The target is a bacterial acyltransferase, with this sequence: MSFAKGIDIRSPHLVEIGHHVSFGKNFTCEVDVRIGNHVLVSSNVSFIGKDHPFEDPSTTVYEAARLDNSFVEVGSDVLIGFGSIIVGSVRVGDGCIIGAGSVVVQDLPPYTVCAGVPAKPIRPRYRHSSEGELQPESPPERVD

The starting binder is a nanobody (VHH) of 112 residues: EVQLVESGGGLVQAGGSLRLSCVASGIIISKNFMAWYRQPPGNERDWVATIDKRYLQLADSVKGRFTVSRDNAKNTLYLQMNSLEPEDTATYYCWDSNDRIWGQGTLVTVSS

A model of the two together, with the target as the first chain:
Amino acid sequence: MSFAKGIDIRSPHLVEIGHHVSFGKNFTCEVDVRIGNHVLVSSNVSFIGKDHPFEDPSTTVYEAARLDNSFVEVGSDVLIGFGSIIVGSVRVGDGCIIGAGSVVVQDLPPYTVCAGVPAKPIRPRYRHSSEGELQPESPPERVD
Amino acid sequence: EVQLVESGGGLVQAGGSLRLSCVASGIIISKNFMAWYRQPPGNERDWVATIDKRYLQLADSVKGRFTVSRDNAKNTLYLQMNSLEPEDTATYYCWDSNDRIWGQGTLVTVSS
């Protein structure tokens, strides 16, 4: 586990981080979190909870009770691109690549390149060959 | 062994409709991230739609025209394609993201 300057992890009930996880500068986490192994979190990435409910016409956003803690679950062999934001309770599948500046509000499929606001699948991570399907190696498992 | 078998492709006039099917074996389709991709002639495979337990997403180019669904009793994924355009011409593939398995594809040709 490696931290750069400006890391801020506030008040979660659960923080589980595997081995070979690197965080860039200004990482902010306001939610419960589980991260697997061999994960690169780039700079200016934030994991944030949902704010206040806003669909009850009998109250204002200011007066509504804050939602329960969110839980972000990140698999292994994941890249989270620079400046991305993960909002609410989200599972990021093993081998997922999240492009820079993405806003993730839904679960993301494994072994897929995803990006955008909101983040969506773009293509499978590994290229398919004309003579057959590429068979990527199992997610890396490195122990130091 | 996981297998995905697409069917339902064919030749259709612009403005027409087709429904593609992807019958799965060796997996329980409702537990996985299932997707449709399409490969226009001479091009890369483009994402069309994804469905899992909680979410359904469609590419912007097909929103309002295509619908994805599944029938868990038949372990089958569907792509309903309406208001077809010549640009929709492609081989359509069913994809299991969890197991990284493609189907063999079904060709859709849309003539003007």

Numbering runs sequentially along each chain, without an antibody numbering scheme. All structures and binding effects described here are computed, and none is a laboratory measurement.

The site centres on a target loop running from Q106 to Y111 and a strand from K120 to P124, both rich in proline. In the starting model, the binder's F33 in CDR1 lies across target D107 to P110. From CDR2, R54 forms a salt bridge with target D107, while Y55 and Q57 meet the Q106 end of the loop. CDR3 reaches target P110, Y111 and P124. Framework residues Y37, W47 and W102 cover the target strand, and the binder's D60 pairs with target K120. Each trial is compared with the parent sequence, meaning the best design so far.

With Y55S in place in the first trial, predicted binding rises. The CDR2 tyrosine rests against target Q106 and D107, whereas serine only grazes D107. The binder shifts, and its Q57 trades a hydrogen bond to target Q106 for one to the backbone of D107. Losing the bulky ring may let CDR2 settle more comfortably against this polar part of the loop. Y55S enters the parent sequence.

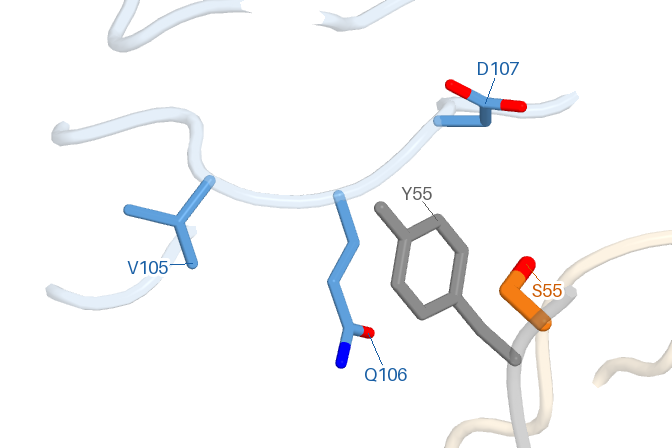
Y55S is shown beside target V105, Q106 and D107, with the old side chain in gray, the new one in orange and target residues in blue. In every panel, a dashed line is a polar contact in that particular model; the description keeps to bonds found in a majority of the models.

The modelled interaction of the T50E variant loses a great deal of strength against the parent sequence. This CDR2 threonine lightly touches target P109 and P121, and with glutamate the binder has no reliable placement. A longer, charged side chain is probably hard to accommodate by two nonpolar proline rings, which cannot replace the water it gives up. T50 stays.

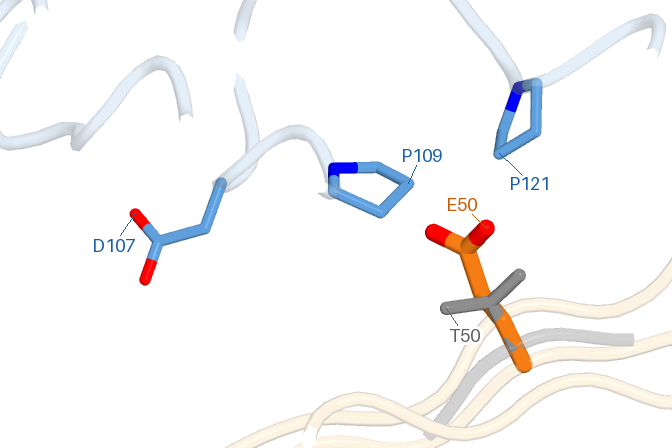
T50E is overlaid on the parent's pose, near target D107, P109 and P121.

For the F33W variant, the predicted strength of binding grows. Tryptophan covers the same target residues as phenylalanine, D107, L108, P109 and P110, but offers a broader face, and aromatic faces stack well on proline rings. The pose also adjusts, bringing the binder's D52 into a salt bridge with target R91. Either effect could contribute, and F33W is carried forward.

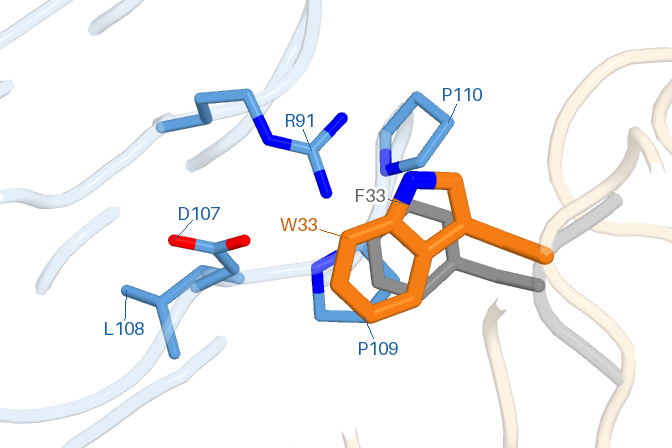
F33W is shown with target R91 and D107 to P110.

With W95V in CDR3, computed binding stays level. Tryptophan leans on target P124, while valine makes no lasting contact and the binder moves. The contact appears dispensable, perhaps because the binder's Y37 and W102 also serve that proline. The parent sequence keeps W95.

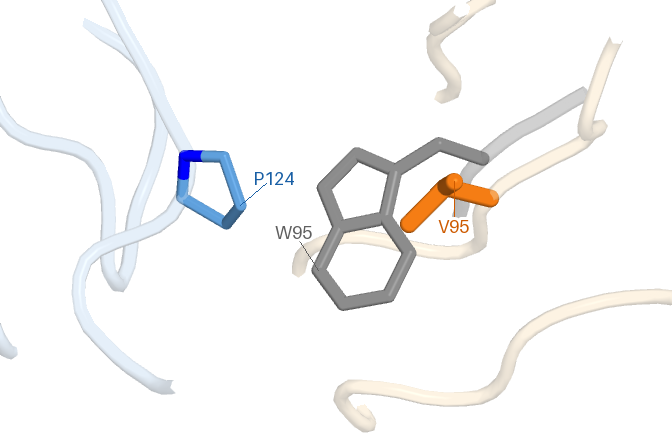
W95V is shown with target P124.

The interaction made by the variant combining Q57M and D99N is predicted to gain strength. In CDR2, glutamine touches target Q106 and hydrogen-bonds to the D107 backbone. Methionine gives up that bond but, in a shifted pose, reaches both Q106 and P121, a suitable partner for its flexible nonpolar chain. D99N removes a negative charge from CDR3, with no stable target contact before or after. The methionine offers the more visible explanation, but neither substitution is tested alone. Both join the parent sequence.

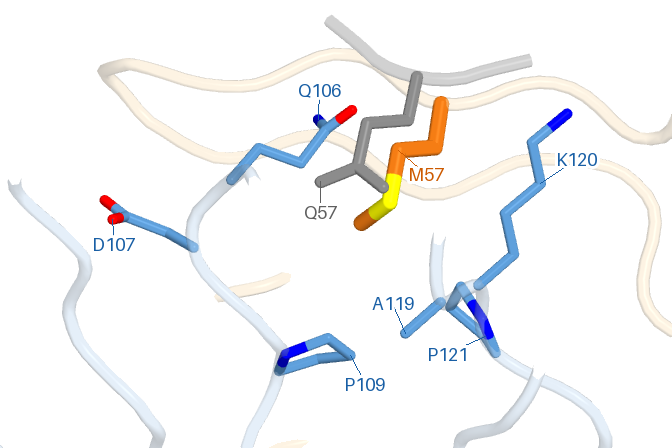
Q57M is shown with target Q106, D107, P109 and A119 to P121.

For the L56I variant, the expected strength of binding persists. This CDR2 leucine has no consistent target contact, and isoleucine only brushes Q106. The binder's T50 loses its packing against target P109, at no apparent net cost. L56 is retained.

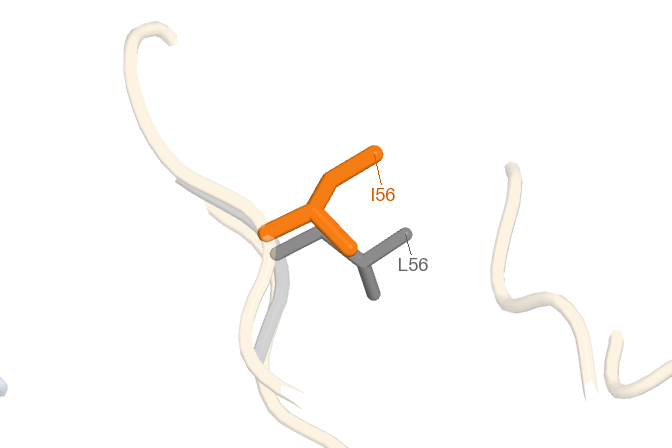
L56I is shown with no target residue close enough to draw.

With L58G, also in CDR2, predicted binding is about unchanged. Leucine skims target K120, whereas glycine hydrogen-bonds to it through the backbone. The binder's K63 no longer sits near the like charge of K120, but T50 loses its contact with target P109. These changes may offset one another, or each may simply matter little. The substitution is not kept.

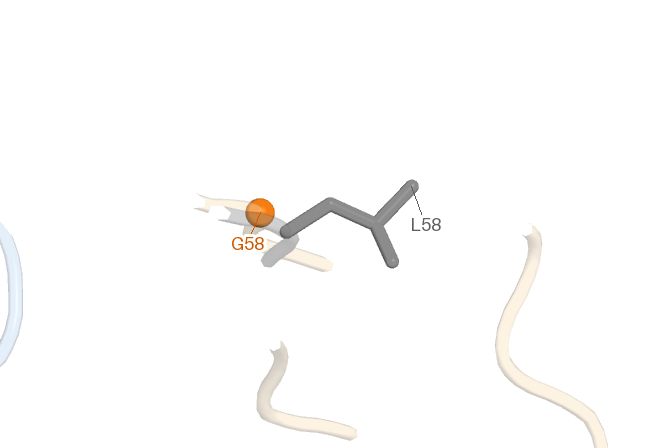
L58G is shown with no target residue within drawing range.

The variant carrying L58M and S97A keeps the modelled strength of the parent sequence. Methionine, like leucine, only just reaches target K120, and alanine in CDR3 sits against target P110 as serine does. The pose moves, but the contacts at both positions are essentially the same. Neither substitution is adopted.

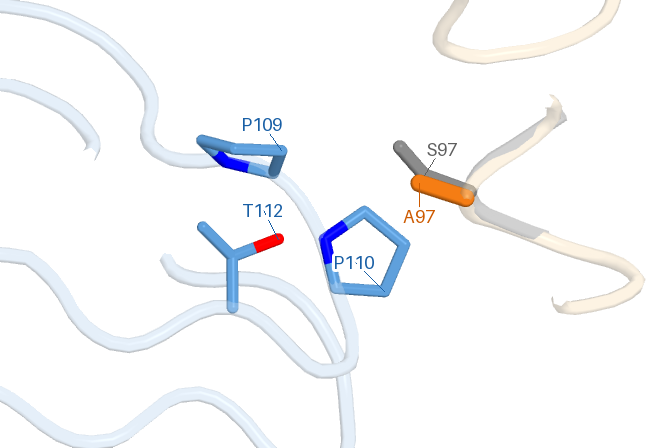
S97A, one of the pair, is shown with target P109, P110 and T112.

For S97A alone, the computed strength of binding holds. Alanine preserves the contact with target P110, so the serine hydroxyl seems to add little. This also suggests that the previous trial hides no sizeable gain cancelled by a loss. S97 remains.

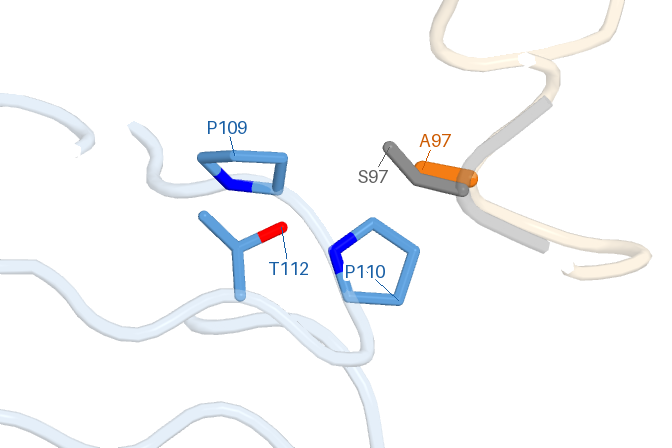
S97A is shown as a single substitution beside target P109, P110 and T112.

With W33I and M57H together, predicted binding falls sharply. In the parent sequence, W33 spans target D107 to P110 and M57 bridges Q106 and P121, but the variant yields no dependable pose. Isoleucine lacks the flat aromatic face, and histidine is more polar and less flexible than methionine. Either could spoil the fit against the prolines, and the trial cannot separate them. Both are discarded.

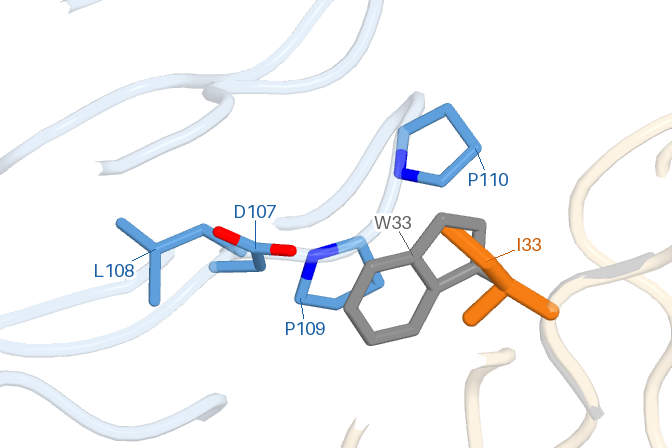
W33I is overlaid on the parent's pose, against target D107 to P110.

The interaction made by the S55Q variant is predicted to match that of the parent sequence. Where serine scarcely reaches target D107, glutamine lies against it and hydrogen-bonds to its backbone. The bond may only repay the cost of shedding water and fixing a flexible side chain. S55 stays, though the position evidently has room for more than a very small residue.

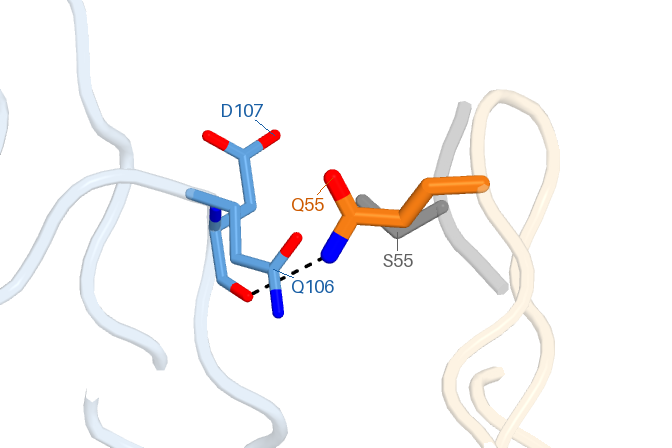
S55Q is shown with target Q106 and D107.

For the W95Y variant, the modelled strength of binding persists. Tyrosine takes over the contact with target P124, one aromatic ring replacing another. Since valine does about as well without that contact, this position looks permissive. W95 is left in place.

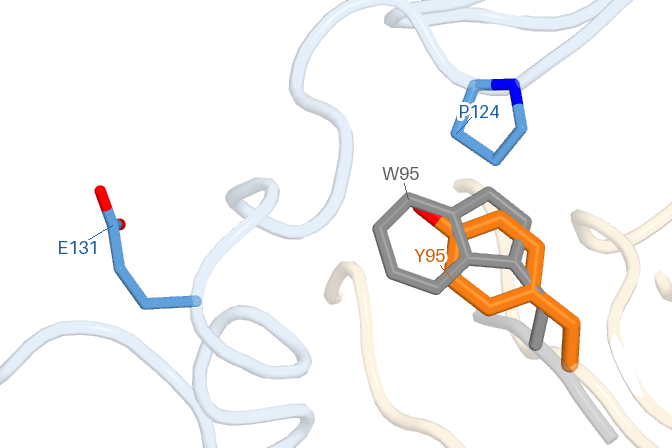
W95Y is shown with target P124 and E131.

With L56S in place, expected binding stays level. Serine makes a glancing contact with target Q106, where leucine has no steady partner. Nonpolar and small polar residues fare alike here, as suits a position at the edge of the interface. The parent sequence is unchanged.

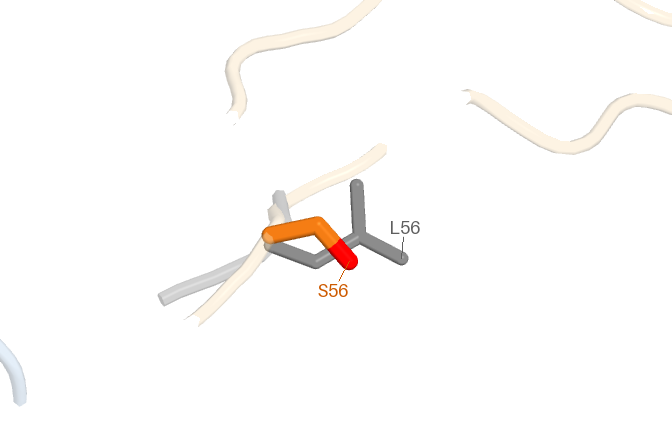
L56S is shown without target residues, none being near enough to draw.

The S55G variant keeps the predicted strength of the parent sequence. Glycine gives up serine's faint contact with target D107 at no evident cost. With serine, glutamine and glycine all comparable, the earlier gain probably comes from removing tyrosine rather than from anything serine supplies. S55 is kept.

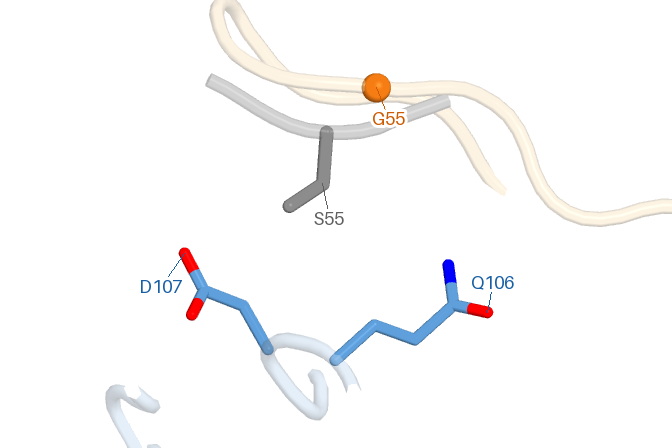
S55G is shown with target Q106 and D107.

For the L58F variant, the computed strength of binding is about the same. The pose shifts, and leucine's light touch on target K120 gives way to a backbone hydrogen bond. Glycine makes such a bond too, so neither it nor side-chain size appears to matter much here. L58 stays.

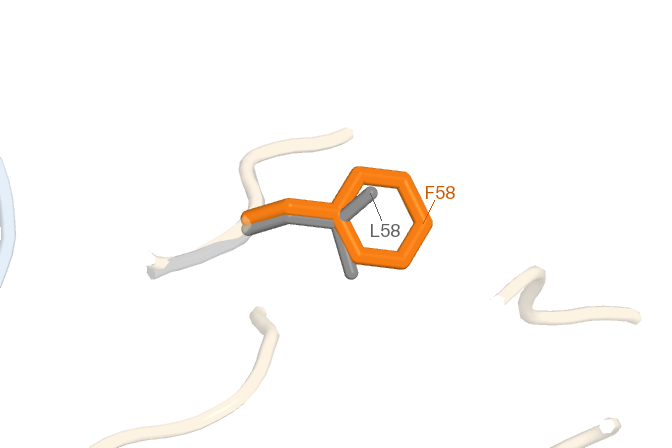
L58F is shown with no target residue near enough to include.

With R100K in CDR3, predicted binding holds steady. Arginine lies against target Y111 and Y126, and lysine keeps both contacts despite a change in pose. Each offers a long chain and a positive charge, which suit aromatic rings and may explain why they are interchangeable. R100 is retained.

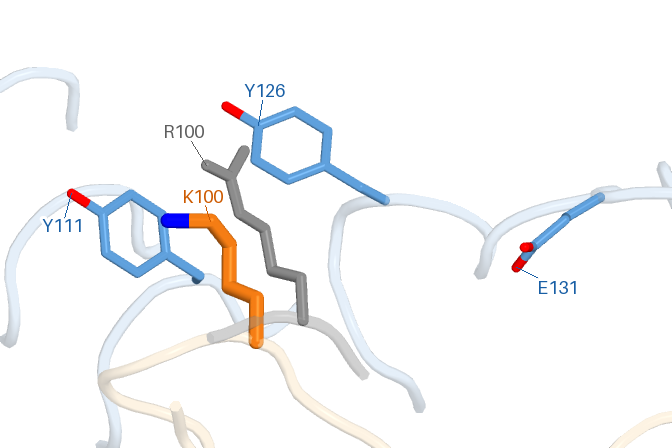
R100K is shown with target Y111, Y126 and E131.

The modelled interaction of the T50R variant is far weaker than that of the parent sequence. Threonine now sits against target P109, and with arginine no trustworthy pose emerges. Because glutamate has a similar effect, the sign of the charge is unlikely to be the issue. Length, burial of a charge, or both are more plausible causes. T50 remains.

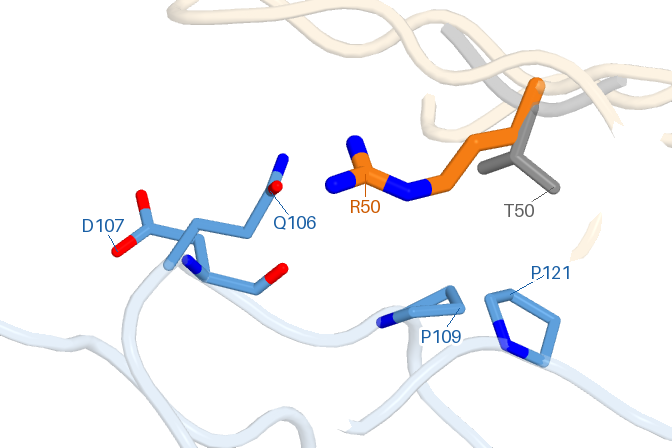
T50R is overlaid on the parent's pose, near target Q106, D107, P109 and P121.

For the S97N variant, the predicted strength of binding persists. Serine touches target P110, while asparagine also reaches P109 and hydrogen-bonds to T112 and the P110 backbone. The binder's L58 gains a backbone bond to target K120 as well. The richer contacts do not explain the level result, and the substitution is not carried forward.

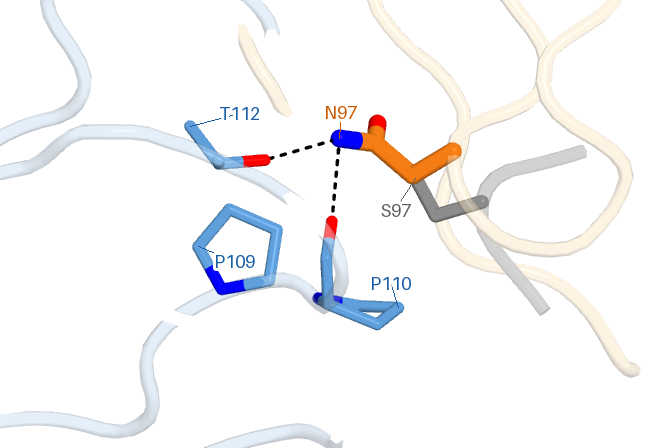
S97N is shown with target P109, P110 and T112.

The best design overall carries F33W, Y55S, Q57M and D99N. It is predicted to bind far better than the starting nanobody, and its interface is modelled with confidence.

Its sequence is: EVQLVESGGGLVQAGGSLRLSCVASGIIISKNWMAWYRQPPGNERDWVATIDKRSLMLADSVKGRFTVSRDNAKNTLYLQMNSLEPEDTATYYCWDSNNRIWGQGTLVTVSS

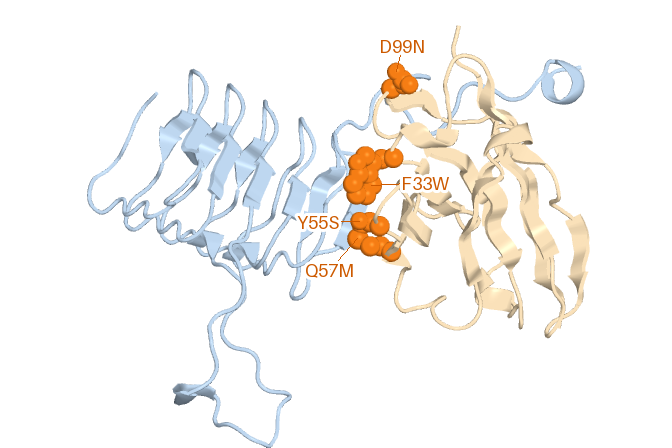
The whole final complex is shown with the target in pale blue, the binder in pale orange and the side chains that differ from the start as orange spheres.

Against this target, the predictions favor aromatic and nonpolar cover for the prolines. Binder position 33 does best with tryptophan, spread over target D107 to P110. Position 50 suits a compact, uncharged threonine beside target P109. Methionine at 57, reaching target Q106 and P121, is worth keeping together with N99, since their benefit is seen only as a pair. At 55, serine, glycine and glutamine serve about equally.

Around this core, the binder's W47 meets target K120 and P121, Y37 meets R123 and P124, and W102 also meets P124. Salt bridges join binder R54 to target D107 and binder D60 to target K120. These positions are never varied, so their importance is inferred from the model alone. Binder positions 56, 58, 95 and 97 accept the varied side chains tried, and 100 takes either arginine or lysine, all without predicted gain.

The predictions argue against long, charged residues at 50, tyrosine at 55, and W33I combined with M57H. They favor a close fit over the prolines, and give little reward for extra hydrogen bonds at the margins.